# Designing a minibinder against a GyrI-like domain

The target is a GyrI-like small molecule binding domain-containing protein from the Terrabacteria group, and the binder is a helical protein of 79 residues.

Target sequence: MGAEQQRGGETDIGYPVRCERWPAFDLIGFTKIVSSGGEQYDAVRGDGRWEVLRRMAGADQRIYGVASHDAECPEGRYRYTVAVREPAGPCARDDLFPIHIGESEWLVFTLTHFGRQYGAFWQDNPYALTRKLGREFNRAVGLHLDVFDASEDDSMEFWMPVLAGKEGPQ

Starting binder: SDRILDIIRKDMPEESRAAILDFLKEVQGEDPETRYDKVMDEVDKEAAKYKGDFKKVDKYLEVVDKLKEAKKETLEELQ

Computed backbone of the complex, before any changes:
Amino acid sequence: MGAEQQRGGETDIGYPVRCERWPAFDLIGFTKIVSSGGEQYDAVRGDGRWEVLRRMAGADQRIYGVASHDAECPEGRYRYTVAVREPAGPCARDDLFPIHIGESEWLVFTLTHFGRQYGAFWQDNPYALTRKLGREFNRAVGLHLDVFDASEDDSMEFWMPVLAGKEGPQ
Amino acid sequence: SDRILDIIRKDMPEESRAAILDFLKEVQGEDPETRYDKVMDEVDKEAAKYKGDFKKVDKYLEVVDKLKEAKKETLEELQ
Repeated sequence: MGAEQQRGGETDIGYPVRCERWPAFDLIGFTKIVSSGGEQYDAVRGDGRWEVLRRMAGADQRIYGVASHDAECPEGRYRYTVAVREPAGPCARDDLFPIHIGESEWLVFTLTHFGRQYGAFWQDNPYALTRKLGREFNRAVGLHLDVFDASEDDSMEFWMPVLAGKEGPQ
Repeated sequence: SDRILDIIRKDMPEESRAAILDFLKEVQGEDPETRYDKVMDEVDKEAAKYKGDFKKVDKYLEVVDKLKEAKKETLEELQ
């Protein structure tokens, strides 16, 4: 409940938002070259790999979606990886794709009803929303995260990496 | 001369330049601060079309950075 006031502030952007700071961490997951992230979620859910990811998520209990682009991507396509935090011990699987996430502060936008809100959220444009909140995209990280609770599918957090701000308790 | 126009002509990726120039015409009647803010919003929307392609996104964000600096200079001159 805390300081989550949505009334009339200069930064009322229509989504619950919080700021977090995280050290660098690594993700590992299933990747596919797609035209939309939904293609990869459909594939992973359709063949039991979602349940694999749920078991691998461990104490973190999150499943991360990451759009990226590399030389294997044809025009108009991109890589979408559905991943979990890399486990500490050795991994027996050889079909997982690693992604490094640099240390950053993050703006975390909550989409409480993902299926209905995702399109509108991108129309509102997370880069513009970030700027309206007085923050700057952290280009050293150079990606953002679609984050799901491994035990619940109805909501999503969108994690935008940002340069360190002056927020704190002033 | 108009600093926004100069930045868009020089630095905006070609595939989006005409659209942003057309948008700039629509906001010409606004005060300077509002004009900068609305143009930056429109450039951010163009960046959002390139999910996953950070090299392309970065070119648009560089334009936003230049607009931010020009906005600051313009508002300081109006004091």

Every structure and every effect on binding described here comes from computation, not experiment.

The binder meets the target through helix 3, helix 4 and the loop between them. On helix 3, D41 and D44 form salt bridges with target R131. In the loop, K51 reaches target Y118 and W122, while G52 and D53 meet target H69. On helix 4, F54, V57 and L61 cover a patch including target Y127 and F137, and D58 and D65 pair with target R139.

Each step alters the parent, meaning the best design so far, and is compared with it. All substitutions are in the binder.

## Step 1: M40I

M40, on helix 3, rests against target R131 and shares a backbone hydrogen bond with it. What does a branched isoleucine do here?

Prediction: Affinity is lower, so the parent stays. I40 still touches R131, but the hydrogen bond goes, as do those from binder K51 to target Y118 and binder G52 to target H69. The binder may sit slightly differently.

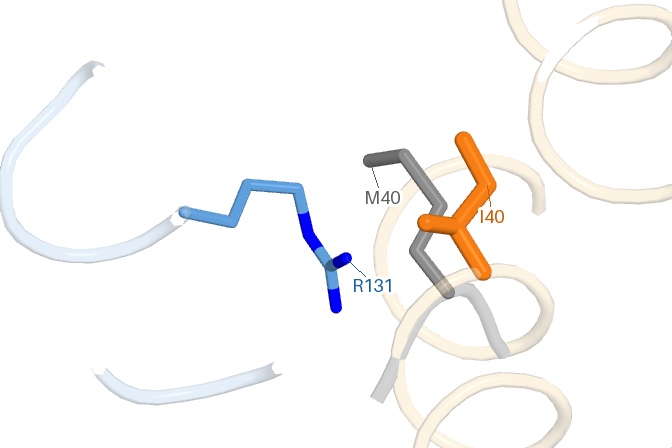
M40I beside target R131, with the old side chain gray, the new one orange and target residues blue. In every panel, a dashed line is a polar contact in that particular model; only those that persist from model to model count as bonds in the text.

## Step 2: K51L

Loop residue K51 hydrogen-bonds to target Y118 and lies against W122. How does leucine compare?

Prediction: The substitution lowers affinity and is dropped. The binder has no reliable modelled position. Leucine may lack the reach or the charged tip that this site favors.

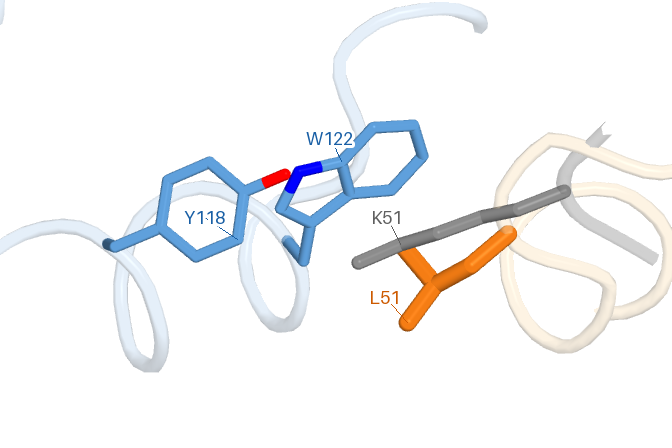
K51L with target Y118 and W122.

## Step 3: M40E and V57W

M40 touches target R131, and V57, on helix 4, touches target Y127. What follows from an acid at the first position and a large ring at the second?

Prediction: Affinity falls, and neither is kept. The placement becomes uncertain. Tryptophan could crowd Y127, but the two effects cannot be separated.

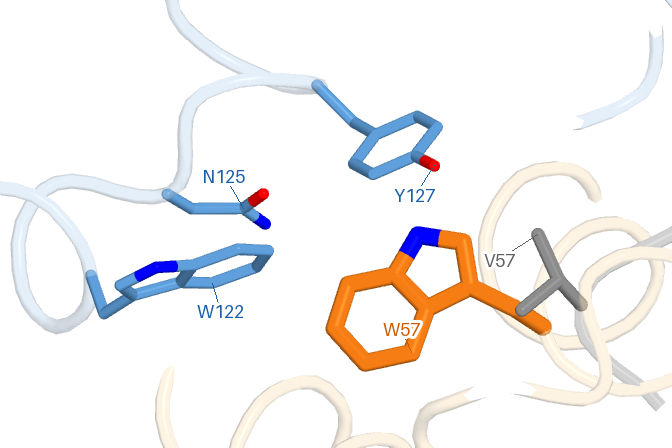
V57W with target W122, N125 and Y127.

## Step 4: A48F and F54Y

A48, on helix 3, sits against target W122, while F54, on helix 4, contacts target F137 and G142. How does the interface respond to an added ring and an added hydroxyl?

Prediction: Affinity is much lower, and the pair is discarded. No dependable binding arrangement emerges. Crowding at 48 or a buried hydroxyl at 54 could be responsible.

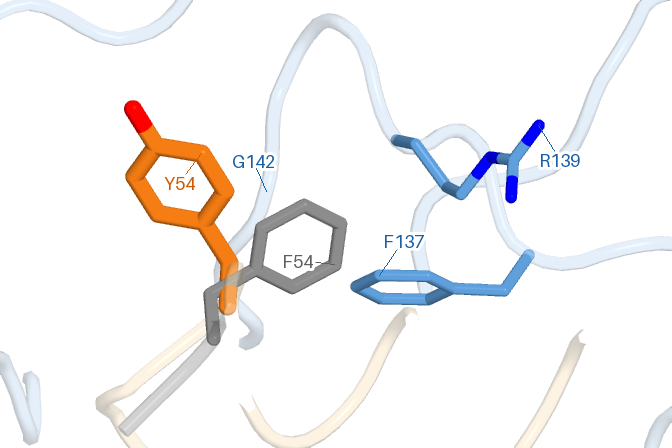
F54Y with target F137, R139 and G142.

## Step 5: F54W

What happens when F54, against target F137 and G142, becomes the larger tryptophan?

Prediction: Affinity is about unchanged, and the parent stays. W54 touches the same residues, although binder M40 loses its hydrogen bond with target R131. The site appears to accept a bigger ring without rewarding it.

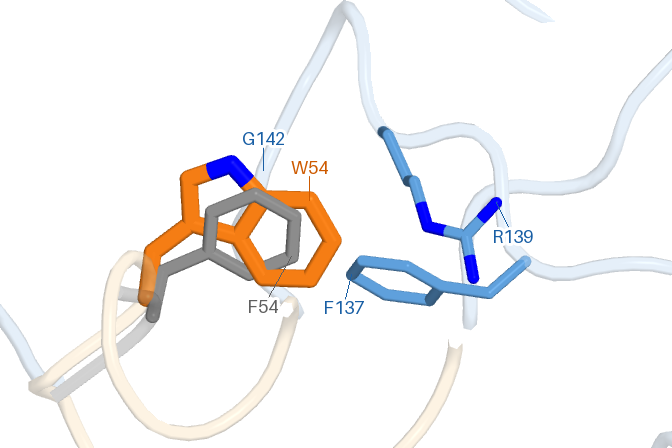
F54W with target F137, R139 and G142.

## Step 6: F54I

Isoleucine is hydrophobic but has no ring. How does it fare in place of F54, next to target F137 and G142?

Prediction: Affinity drops, so F54 remains. The model cannot place this binder with confidence. Since tryptophan is tolerated, a broad, flat side chain probably fills the site better.

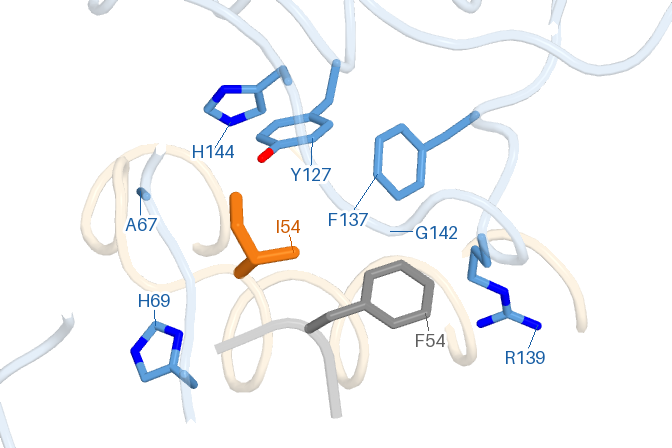
F54I with target A67, H69, Y127, F137, R139, G142 and H144.

## Step 7: M40I and D44E

Both residues meet target R131, D44 through a salt bridge. D44 also touches target Y127 and A128 and has a backbone hydrogen bond with N125. What does a longer acid do alongside isoleucine?

Prediction: Affinity is higher, and this design becomes the parent. E44 keeps the salt bridge and hydrogen bond and now lies against R131, as does I40. Binder F54 gains contact with target A67, and binder K56 pairs with target E75. Comparison with step 1 credits D44E, whose extra carbon probably improves the fit against R131. Whether I40 helps beside E44 is untested.

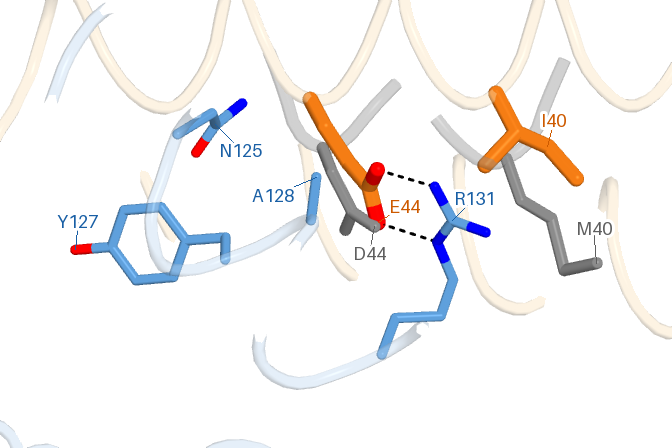
D44E and M40I with target N125, Y127, A128 and R131.

## Step 8: F23H and E44D

F23, on helix 2, has no lasting target contact, whereas E44 lies against target R131 and pairs with it. What comes of a more polar ring and a shorter acid?

Prediction: Affinity falls sharply, and both are rejected. The binding position is unresolved. Shortening the acid undoes the substitution favored in step 7, and histidine may also disturb the binder's own packing.

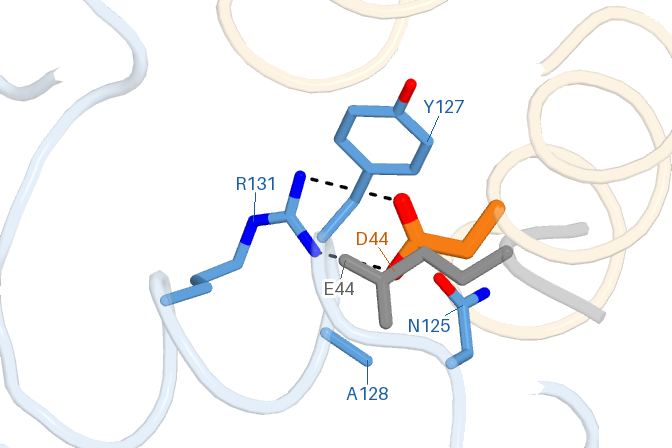
E44D with target N125, Y127, A128 and R131.

## Step 9: I40Y and K51F

I40 touches target R131, and K51 meets target Y118 and W122. How do aromatic side chains perform at these positions?

Prediction: Affinity is lower, leaving the parent in place. Y40 stays on R131. F51 contacts target A67, Y78, W122 and H144 but has no hydrogen bond to Y118, and binder L61 leaves target Y127. Wider contact at 51 does not ensure a gain, though either substitution could be at fault.

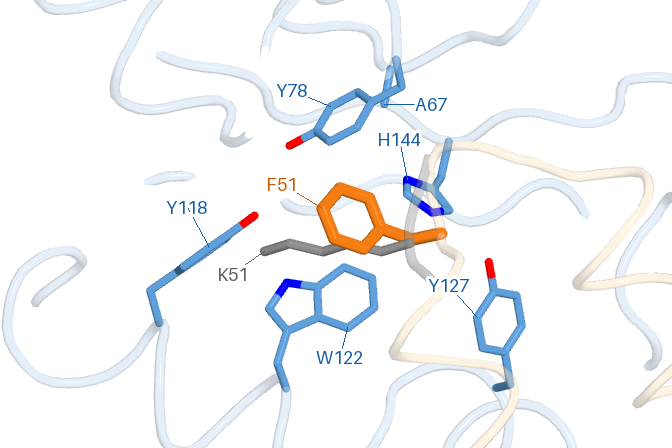
K51F with target A67, Y78, Y118, W122, Y127 and H144.

## Step 10: K51W

What if K51, beside target Y118 and W122, becomes tryptophan with no accompanying substitution?

Prediction: A large drop in affinity rules it out. The modelled complex is unreliable. As with leucine, removing a flexible, positive side chain may be the cost, here perhaps compounded by bulk.

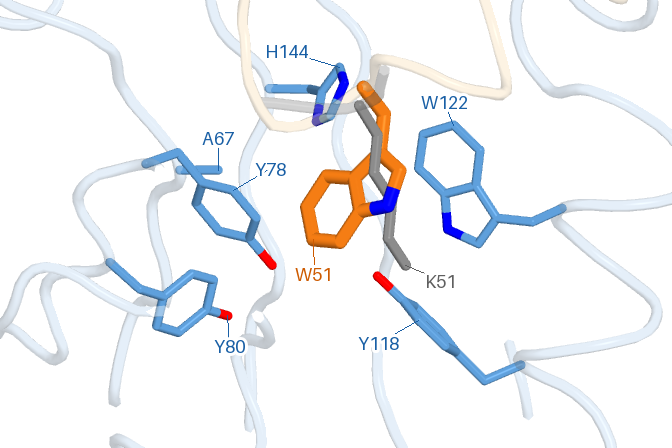
K51W with target A67, Y78, Y80, Y118, W122 and H144.

## Step 11: L61F and D65N

On helix 4, L61 contacts target Y127 and F137 and shares a backbone hydrogen bond with R139. D65 pairs with R139 but lies near the like-charged target E136. What do a ring and a neutral amide bring?

Prediction: Affinity is far lower, and the parent stands. F61 keeps the aromatic neighbors but loses the hydrogen bond, while N65 only grazes E136 and R139. Binder E62 gains a salt bridge to R139, yet the disrupted grip on that arginine may still explain the loss. Neither substitution is isolated.

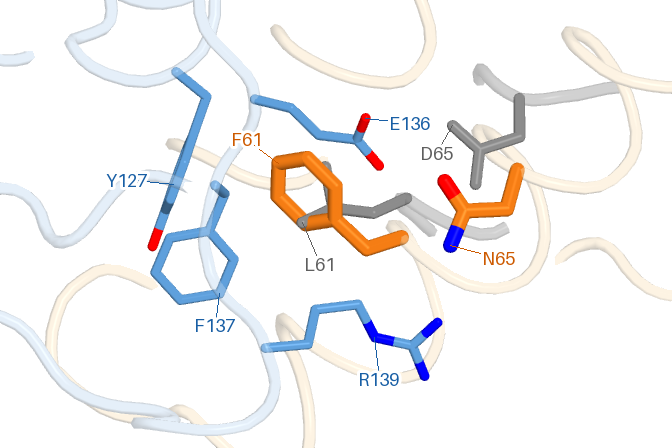
L61F and D65N with target Y127, E136, F137 and R139.

## Step 12: E15I

E15 sits in a binder loop with no persistent target contact. What is the effect of making it hydrophobic?

Prediction: Affinity hardly moves, and E15 is retained. I15 makes no consistent contact either, which probably explains the result, although binder F54 loses touch with target A67.

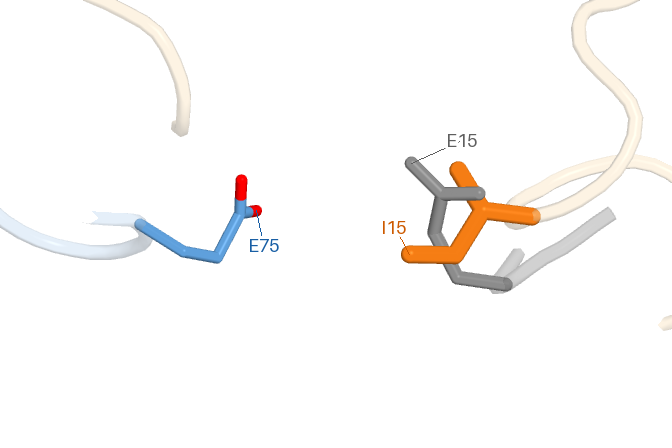
E15I with target E75.

## Step 13: K51R

K51 hydrogen-bonds to target Y118 and rests on W122. How does arginine, also long and positive, compare?

Prediction: Affinity rises, and R51 joins the parent. It lies against target Y78 and W122 without the Y118 hydrogen bond. Binder A48 gains target N125 and binder F54 gains target H69, while binder D58 loses its salt bridge to target R139. Arginine's flat, charged end plausibly suits aromatic rings through cation–π interactions.

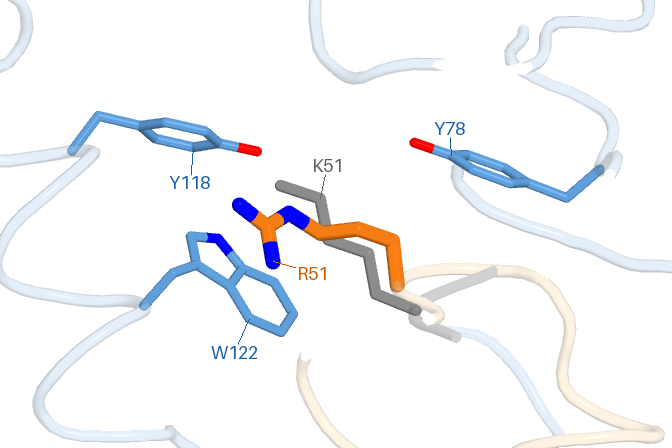
K51R with target Y78, Y118 and W122.

## Step 14: K68E

K68, on helix 4, only brushes target R131 in this parent. What does reversing its charge do?

Prediction: Affinity is lower, so K68 stays. E68 forms a salt bridge with R131, and binder D58 regains its own with target R139. However, binder E44, A48 and R51 lose contact with target Y127, N125 and Y78, respectively. The new pairing may draw the binder away from better packing.

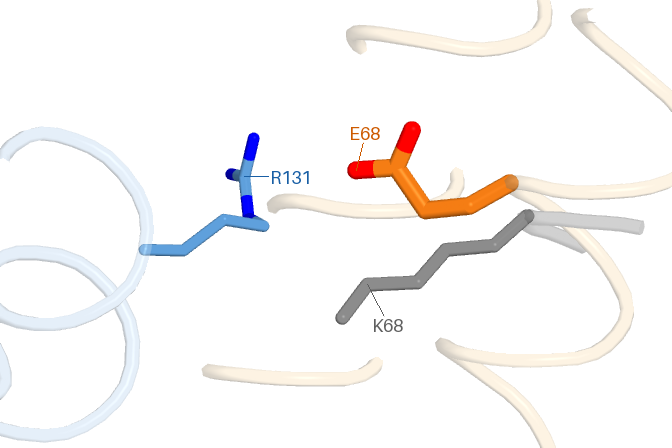
K68E with target R131.

## Step 15: D41F

D41, on helix 3, forms a salt bridge with target R131. What happens when phenylalanine replaces it?

Prediction: Affinity is essentially level, and the parent is kept. F41 gives up the salt bridge and settles against target D124, N125 and A128. With contacts also gained and lost elsewhere, the exchange seems to balance out.

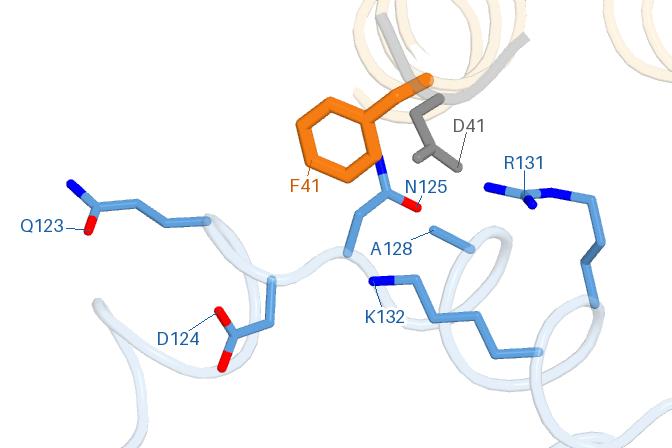
D41F with target Q123, D124, N125, A128, R131 and K132.

## Step 16: D53N

In this parent, loop residue D53 touches target H69 and hydrogen-bonds to both it and the backbone of target G76. How does the similarly sized, neutral asparagine behave?

Prediction: Affinity is much lower, and D53 stays. N53 still touches H69, but those hydrogen bonds vanish. Binder R51 also leaves target Y78, and binder F54 leaves target S68 and H69. The carboxylate probably anchors the loop and positions its neighbors.

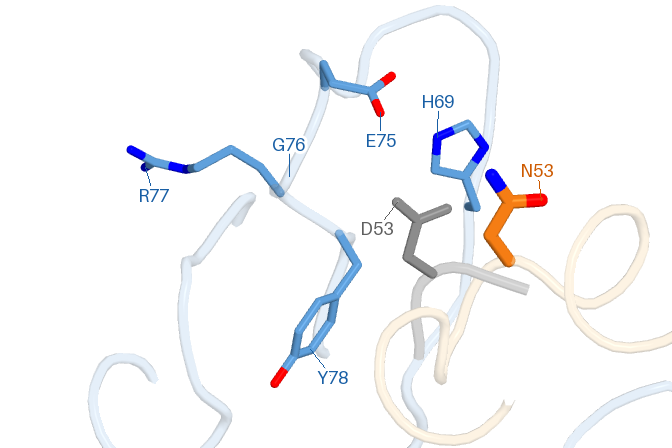
D53N with target H69, E75, G76, R77 and Y78.

## Step 17: E62D

E62, on helix 4, makes only marginal contact with target R139. What does shortening this acid do?

Prediction: Affinity is higher, and D62 is carried forward. It forms a salt bridge with R139, and binder D58 recovers its own. The shorter, less flexible side chain may hold its charge in a better position.

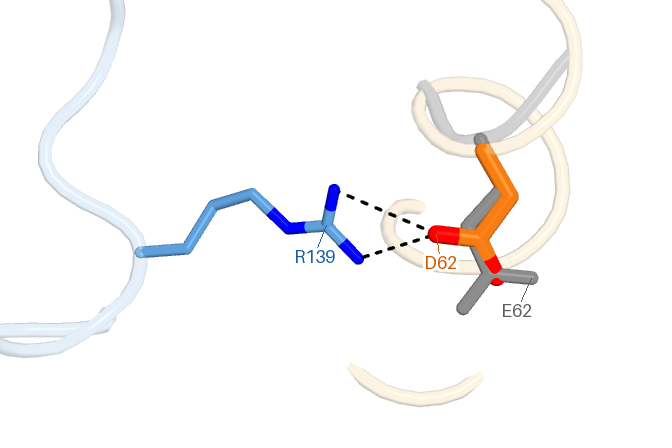
E62D with target R139.

## The final design

The best design carries M40I, D44E, K51R and E62D. Its predicted affinity is far higher than that of the starting binder, and its interface is modelled with confidence.

Final binder: SDRILDIIRKDMPEESRAAILDFLKEVQGEDPETRYDKVIDEVEKEAAKYRGDFKKVDKYLDVVDKLKEAKKETLEELQ

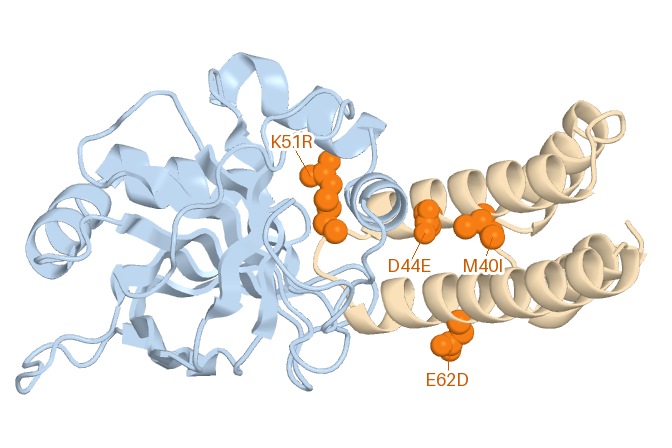
The final complex, with the target pale blue, the binder pale orange and side chains that differ from the start as orange spheres.

## What this target wants from a binder

The predictions favor acids fitted to the target's R131 and R139. R131 prefers glutamate at binder position 44, at least alongside I40, while the salt bridge from binder D41 appears exchangeable for packing. R139 is met by aspartates at 58, 62 and 65. The best acid length therefore depends on the position.

In the binder loop, the predictions favor arginine at 51, against target Y78 and W122, and aspartate at 53, bonded to target H69 and G76. Position 54 suits phenylalanine or tryptophan beside target F137 and G142. Binder A48, V57 and L61 supply further packing. Enlarging them lowers predicted affinity, although each is tested only with a second substitution.

The predictions argue against hydrophobic replacements at 51, asparagine at 53, isoleucine at 54 and glutamate at 68. A new contact seems to help only when the rest of the interface stays well seated.